Interviewer: What kind of surface does the binder cover on this target?

Designer: The target is a bacterial protein annotated as a nucleoside diphosphate kinase, possibly one domain of it. The covered surface has a stretch rich in arginine and lysine, flanked by patches of exposed aromatic side chains. A 66-residue minibinder lays two helices across it. All the structures and binding effects here come from computation, not measurement.

Interviewer: The target sequence is: MYQDEKLVCEDCGAEFVFTAGEQEFYAEKGLVNKPKRCPECRKARRKNHRKQRRMYEAVCSKCGAQTQVPFKPIPGKEVYCKECFAKEQETAQE

The starting binder is: PNRSPREQAKALLIAMDDIIDDIEEAAFAIAEILGSLEVQKTYMKMVERIDEIWDLRNEIGELLEQ

Computed backbone of the complex, before any changes:
Amino acid sequence: MYQDEKLVCEDCGAEFVFTAGEQEFYAEKGLVNKPKRCPECRKARRKNHRKQRRMYEAVCSKCGAQTQVPFKPIPGKEVYCKECFAKEQETAQE
Amino acid sequence: PNRSPREQAKALLIAMDDIIDDIEEAAFAIAEILGSLEVQKTYMKMVERIDEIWDLRNEIGELLEQ
Repeated sequence: MYQDEKLVCEDCGAEFVFTAGEQEFYAEKGLVNKPKRCPECRKARRKNHRKQRRMYEAVCSKCGAQTQVPFKPIPGKEVYCKECFAKEQETAQE
Repeated sequence: PNRSPREQAKALLIAMDDIIDDIEEAAFAIAEILGSLEVQKTYMKMVERIDEIWDLRNEIGELLEQ
């Protein structure tokens, strides 16, 4: 028998409920993961996924341009912008 | 309990939201660990695919509201 479970949203820290009915449905479908985010934060990420993705400023090691990348640059490692990656693929291929 | 097909689909979309987030989080962690130019390139491609999956997920959600 499932009972309502209080979970803590990973994005905002608010408590939300994972209902007994949802737990039963998850089990029926073989879903083993619990929700990580409250309904409000889940909707926000879903509707604004491009805007909410963390972008990091970097300077492209090939062209020198200021760019933004979706990963955290590692000090001491080269970073290419998307445009330089595209040019590299174009020149390397016959 | 007694969920209609539409209610089941909506519940599955909610479960999919967490799965898509998990895929992105795992891919980000791989890029952070390895950090090579080839991994950077591949991760940027994955981000584009993840955005496309979100777009399609939202289309399904809109279809369920018709």

Each trial substitutes residues in the baseline, meaning the best binder so far. What does Ile19→Lys do?

Designer: Predicted binding is unchanged. Ile19, in the binder's first helix, has no steady contact with the target, and lysine only grazes target Leu31. Binder Gln8 loses its hydrogen bond to target Lys29 at no evident cost. A tie leaves the baseline as it is.

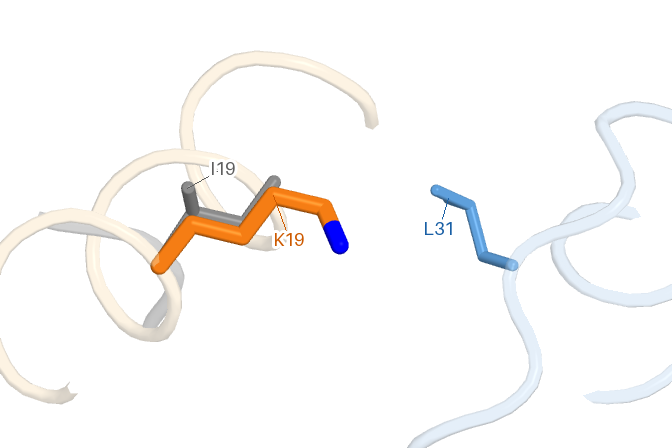
Ile19→Lys beside target Leu31, with the old side chain in gray, the new one in orange and target residues in blue. The close-ups each come from a single predicted structure, whose polar contacts are dashed; the text goes by what most predictions agree on, which may be fewer bonds.

Interviewer: What about Leu37→His + Trp54→Leu?

Designer: The pair is predicted to be harmful and is dropped. In the second helix, Leu37 nestles against target Glu78, Val79, Tyr80 and Phe85, while Trp54 lies against target Arg46 and His49. The variant cannot be placed reliably on the target. Polar histidine may suit the leucine's largely hydrophobic site poorly, but this trial cannot separate the two substitutions.

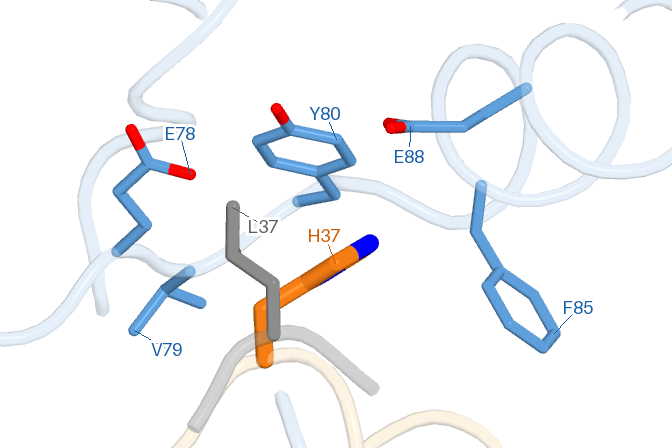
Leu37→His with target Glu78, Val79, Tyr80 and Phe85.

Interviewer: How does Lys41→Ala fare?

Designer: It is predicted to be harmless, and the baseline stays. Alanine touches target Phe85 as lysine does, although binder Met44 loses contact with target Val69. The long, charged side chain appears dispensable.

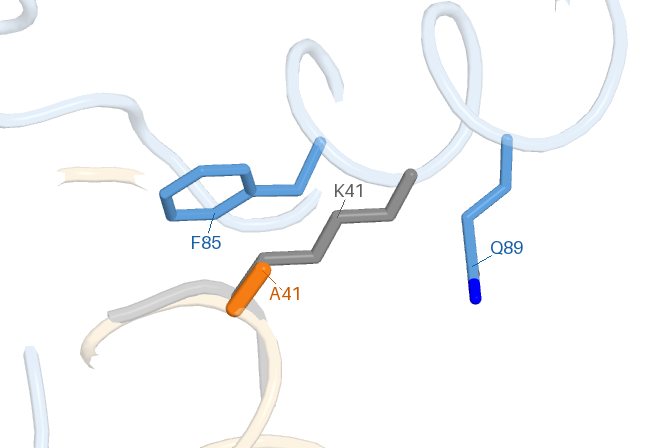
Lys41→Ala near target Phe85 and Gln89.

Interviewer: And Leu37→Ile?

Designer: Predicted affinity holds steady, so leucine remains. Isoleucine meets the same target residues, Glu78, Val79, Tyr80 and Phe85. The site seems to accept different branching when size and hydrophobic character are preserved.

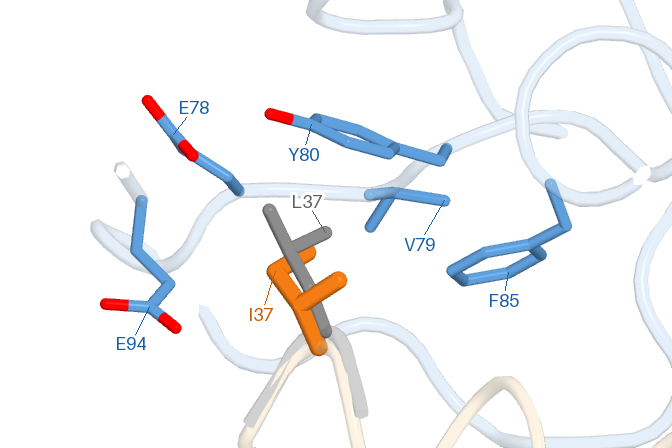
Leu37→Ile with target Glu78, Val79, Tyr80 and Phe85.

Interviewer: What happens with Asp17→Lys?

Designer: Predicted affinity decreases, and aspartate stays. From the first helix, Asp17 rests against target Arg42 and forms a salt bridge with target Arg46. The lysine variant has no trustworthy bound arrangement to inspect, but a positive charge beside those arginines would plausibly turn attraction into repulsion.

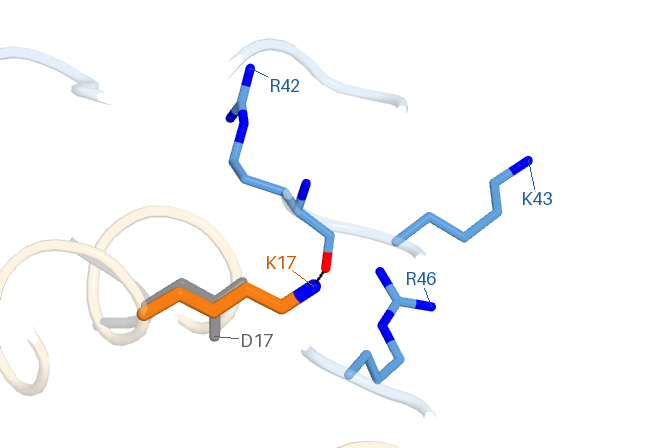
Asp17→Lys near target Arg42, Lys43 and Arg46.

Interviewer: What does Trp54→Ser do?

Designer: It leaves predicted binding about the same and is not kept. Serine retains the contact with target His49 but loses the one with target Arg46, while binder Gln40 gains a hydrogen bond to the backbone of target Tyr80. The large ring seems optional. That casts suspicion on histidine in the earlier pair, though serine is no direct test of leucine.

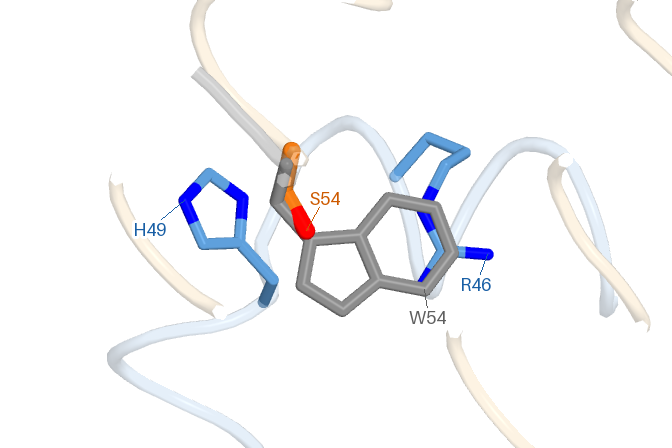
Trp54→Ser beside target Arg46 and His49.

Interviewer: And Lys41→Gly?

Designer: This is predicted to be harmless too, with no change of baseline. Glycine scarcely reaches target Phe85, which lysine leans on. Binder Met44 loses target Val69, and binder Asp55 loses its hydrogen bond to target His49. These contacts apparently contribute little.

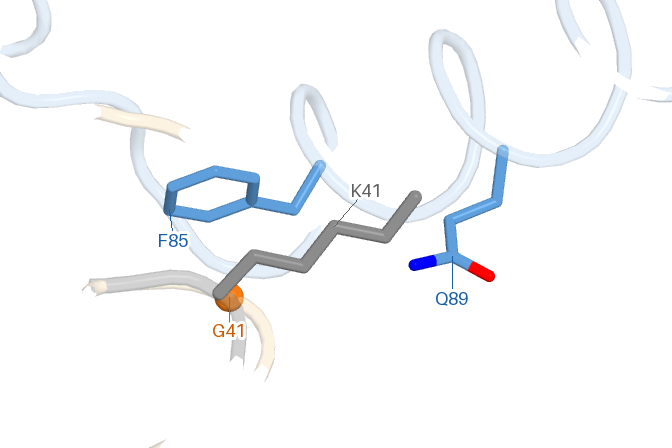
Lys41→Gly near target Phe85 and Gln89.

Interviewer: What comes of Arg3→Phe?

Designer: Predicted binding is improved, and this becomes the baseline. In the binder's opening loop, arginine touches target Phe25 and hydrogen-bonds to the backbone of target Gly21. Phenylalanine gives up that bond and lies across target Gly21, Glu22 and Phe25. Glycine leaves an open spot on a helix surface, which a flat ring probably covers well. Nearby, binder Pro1 gains contact with target Gly21, binder Ala15 shifts from target Tyr26 to Leu31, and binder Gln8 loses its bond to target Lys29.

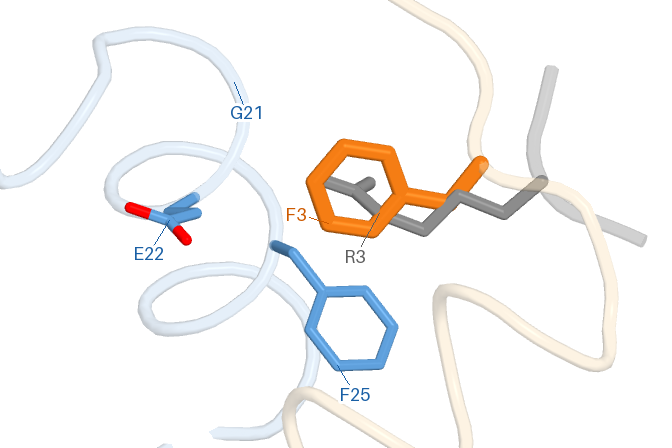
Arg3→Phe with target Gly21, Glu22 and Phe25.

Interviewer: How about Phe3→Tyr + Gln40→Tyr?

Designer: That variant is expected to be a weaker binder and is set aside. Of the phenylalanine's contacts, Tyr3 keeps only target Phe25. Gln40, in the second helix, touches target Phe71 and Phe85 and hydrogen-bonds to the backbone of target Glu78, whereas Tyr40 keeps only Phe71. Binder Leu34 also loses its backbone hydrogen bond to target Lys77, and binder Leu37 loses target Val79. Both sites are disturbed, so this trial alone cannot assign the blame.

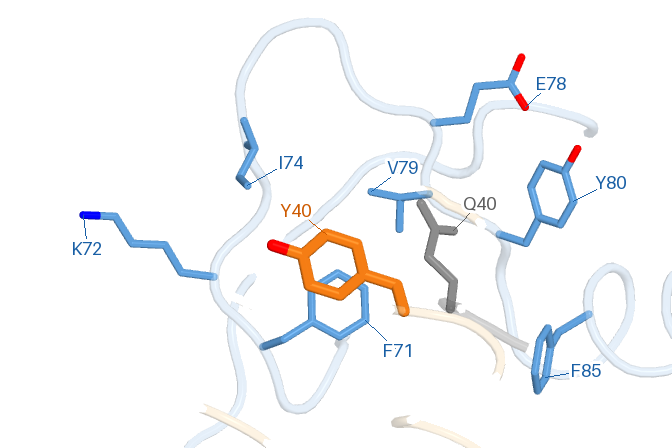
Gln40→Tyr with target residues including Phe71, Glu78, Val79 and Phe85.

Interviewer: What does Gln40→Tyr do alone?

Designer: It is predicted to weaken binding, so glutamine stays. Tyrosine touches both target Phe71 and Phe85 here, but the bond to the backbone of target Glu78 is gone. Binder Leu34 again loses its bond to target Lys77, and binder Leu37 parts from target Glu78 and Val79. The bulky ring probably pushes this target loop away, which could also account for the preceding result.

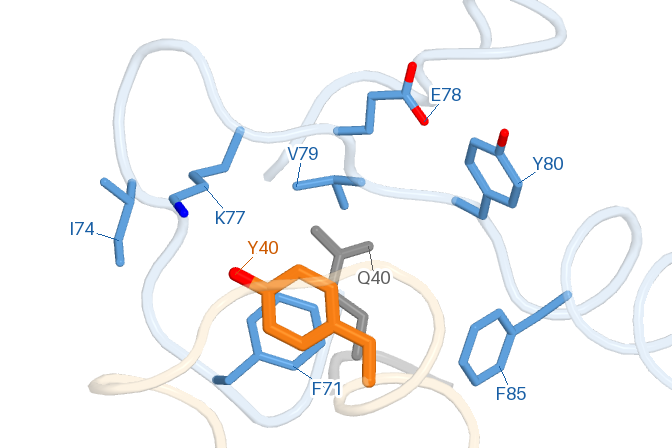
Gln40→Tyr with target Phe71, Lys77, Glu78, Val79 and Phe85.

Interviewer: What about Ala11→Leu?

Designer: Predicted affinity increases, and Leu11 joins Phe3 in the baseline. From the first helix, alanine reaches only target Phe25, while leucine also reaches target Glu22. The larger hydrophobic side chain likely fills spare room on the patch that binder Phe3 covers.

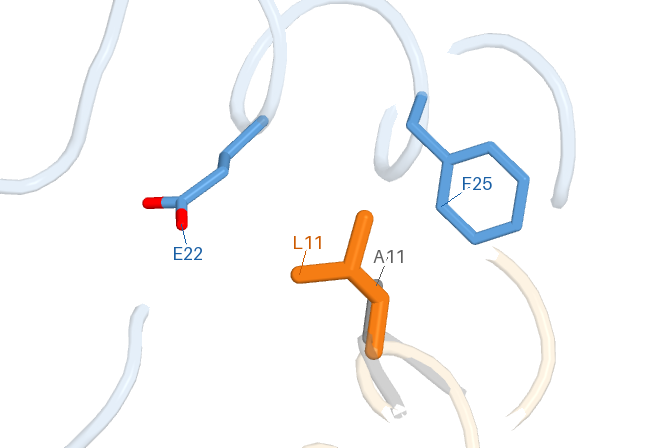
Ala11→Leu beside target Glu22 and Phe25.

Interviewer: And Phe3→Val?

Designer: Predicted binding is reduced, so phenylalanine is retained. Valine loses target Gly21 and Glu22 and only brushes target Phe25. Farther along, target Arg37 trades a salt bridge with binder Asp18 for one with binder Glu25. Hydrophobicity alone seems insufficient at position 3 when the side chain is this short.

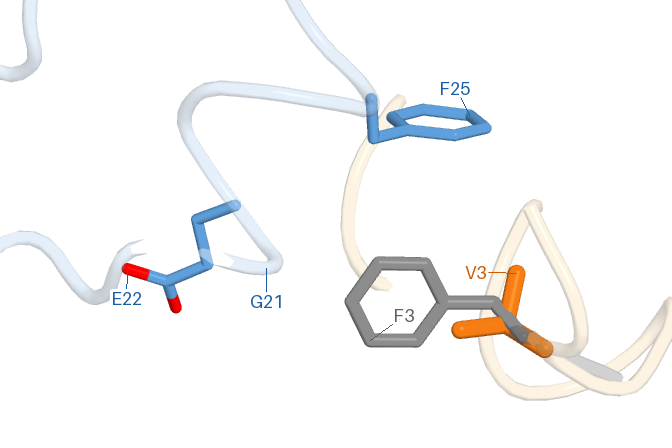
Phe3→Val with target Gly21, Glu22 and Phe25.

Interviewer: How does Val47→Asp + Trp54→Thr turn out?

Designer: Together they are predicted to be harmful, and neither is kept. Val47, in the second helix, sits against target Arg53 and Pro70. Aspartate gains a salt bridge with that arginine but loses the proline. Thr54 keeps target His49 and loses target Arg46, and other contacts rearrange, with binder Met44 leaving target Phe71. Since serine is tolerated at position 54, the cost may lie in putting a charge beside a nonpolar patch, but neither substitution is isolated.

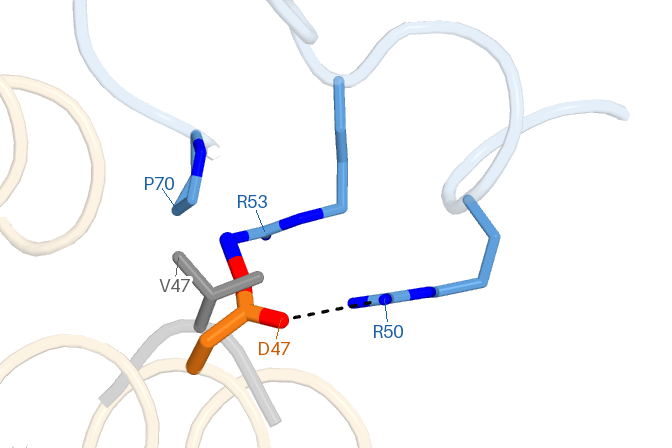
Val47→Asp near target Arg50, Arg53 and Pro70.

Interviewer: What does Phe3→Tyr do by itself?

Designer: Predicted binding is unchanged, and Phe3 stays. Tyrosine still covers target Gly21 and Phe25, and it hydrogen-bonds to the backbone of target Glu22 instead of resting against that residue. Either ring seems to serve, which supports Tyr40 as the problem in the double tyrosine variant.

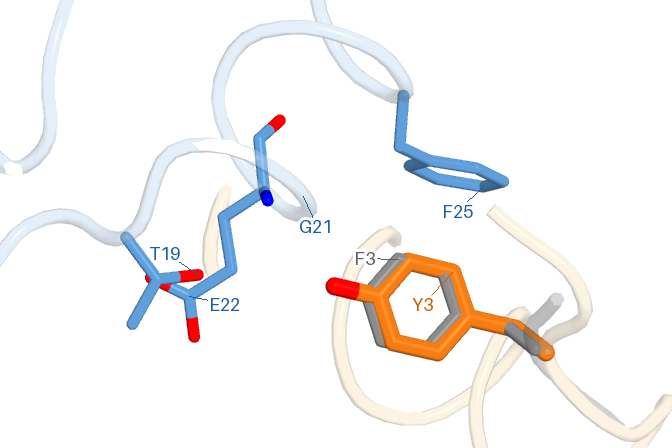
Phe3→Tyr with target Thr19, Gly21, Glu22 and Phe25.

Interviewer: And Lys41→Gly on the present baseline?

Designer: Again it is predicted to be harmless and is not adopted. Glycine has only a glancing contact with target Phe85, and this time binder Leu37 and Gln40 lose that ring as well. The contacts do not explain why this costs so little.

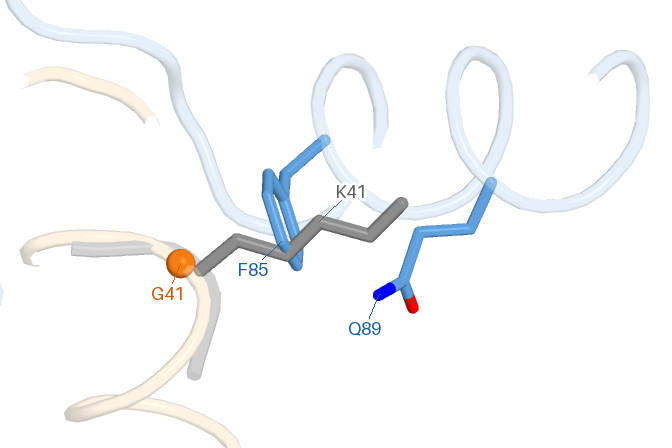
Lys41→Gly beside target Phe85 and Gln89.

Interviewer: What happens with Met44→Phe?

Designer: Predicted affinity stays about level, so methionine remains. It lies against target Val69, Pro70, Phe71 and Phe85, and phenylalanine keeps these while adding target Cys81 and Lys82. The site has room for a ring, but methionine may already cover the surface that matters.

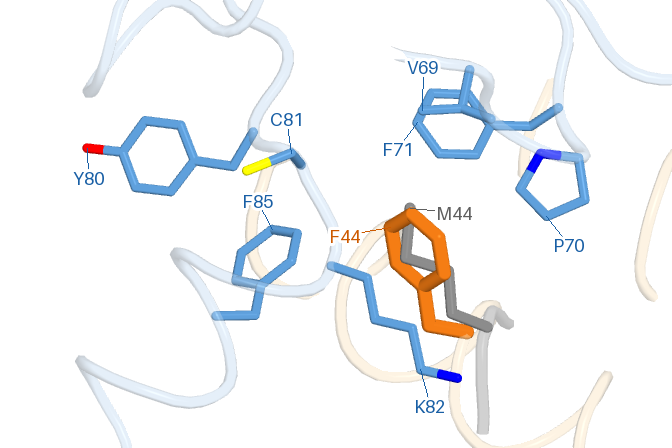
Met44→Phe with target Val69, Pro70, Phe71, Cys81, Lys82 and Phe85.

Interviewer: What about Ile19→Lys + Phe28→Lys?

Designer: This variant is expected to be a stronger binder, and both substitutions enter the baseline. Lys19 just skims target Leu31, where isoleucine makes no steady contact. Phe28, in the first helix, touches target Tyr56 and Phe71. Lys28 leaves Phe71 but stays against Tyr56 and hydrogen-bonds to it. Binder Glu32 now settles against target Phe71 and Lys72, bonding to the latter's backbone, perhaps because the ring no longer blocks it. Ile19→Lys alone is neutral on the starting design, so Lys28 is the likelier contributor, though it is never tried alone.

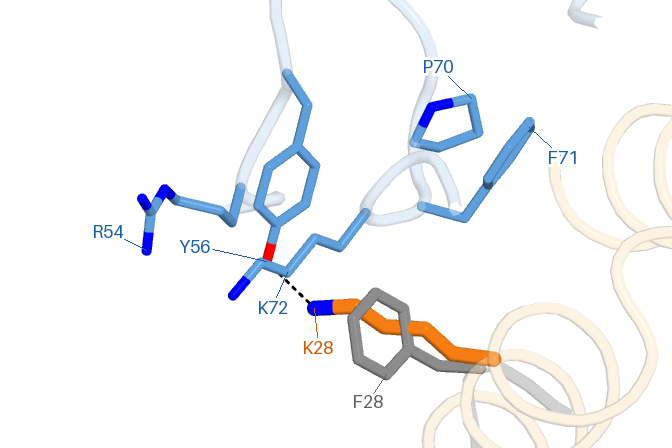
Phe28→Lys with target Tyr56, Pro70, Phe71 and Lys72.

Interviewer: Which design ranks highest overall?

Designer: The one carrying Arg3→Phe + Ala11→Leu + Ile19→Lys + Phe28→Lys. It is expected to be a far stronger binder than the start, and its interface is modelled with confidence.

Its sequence is: PNFSPREQAKLLLIAMDDKIDDIEEAAKAIAEILGSLEVQKTYMKMVERIDEIWDLRNEIGELLEQ

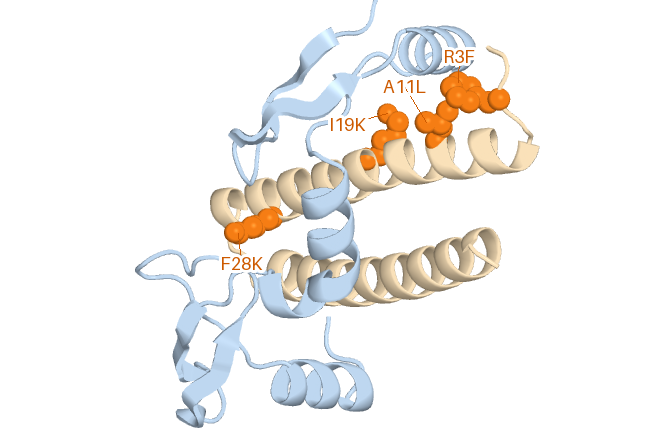
The whole final complex, with the target in pale blue, the binder in pale orange and side chains that differ from the start as orange spheres.

Interviewer: What does this target want from a binder?

Designer: Around target Gly21, Glu22 and Phe25, the predictions favor an aromatic ring at binder position 3 and leucine over alanine at 11. Along the basic stretch they favor acidic partners: binder Asp18, Asp21, Asp22, Glu24, Asp51 and Asp55 all form modelled salt bridges, though none is varied.

Around target Pro70, Phe71 and Phe85, they favor leucine or isoleucine at binder position 37, methionine or phenylalanine at 44, probably valine at 47, and glutamine at 40 to bond with the target backbone. Lysine at 28, tried together with lysine at 19, appears to suit target Tyr56. Binder positions 41 and 54 tolerate small side chains.

The predictions disfavor a short side chain such as valine at 3, lysine at 17 and bulky tyrosine at 40. Histidine at 37 and aspartate at 47 also look worth avoiding, although that evidence comes only from paired substitutions.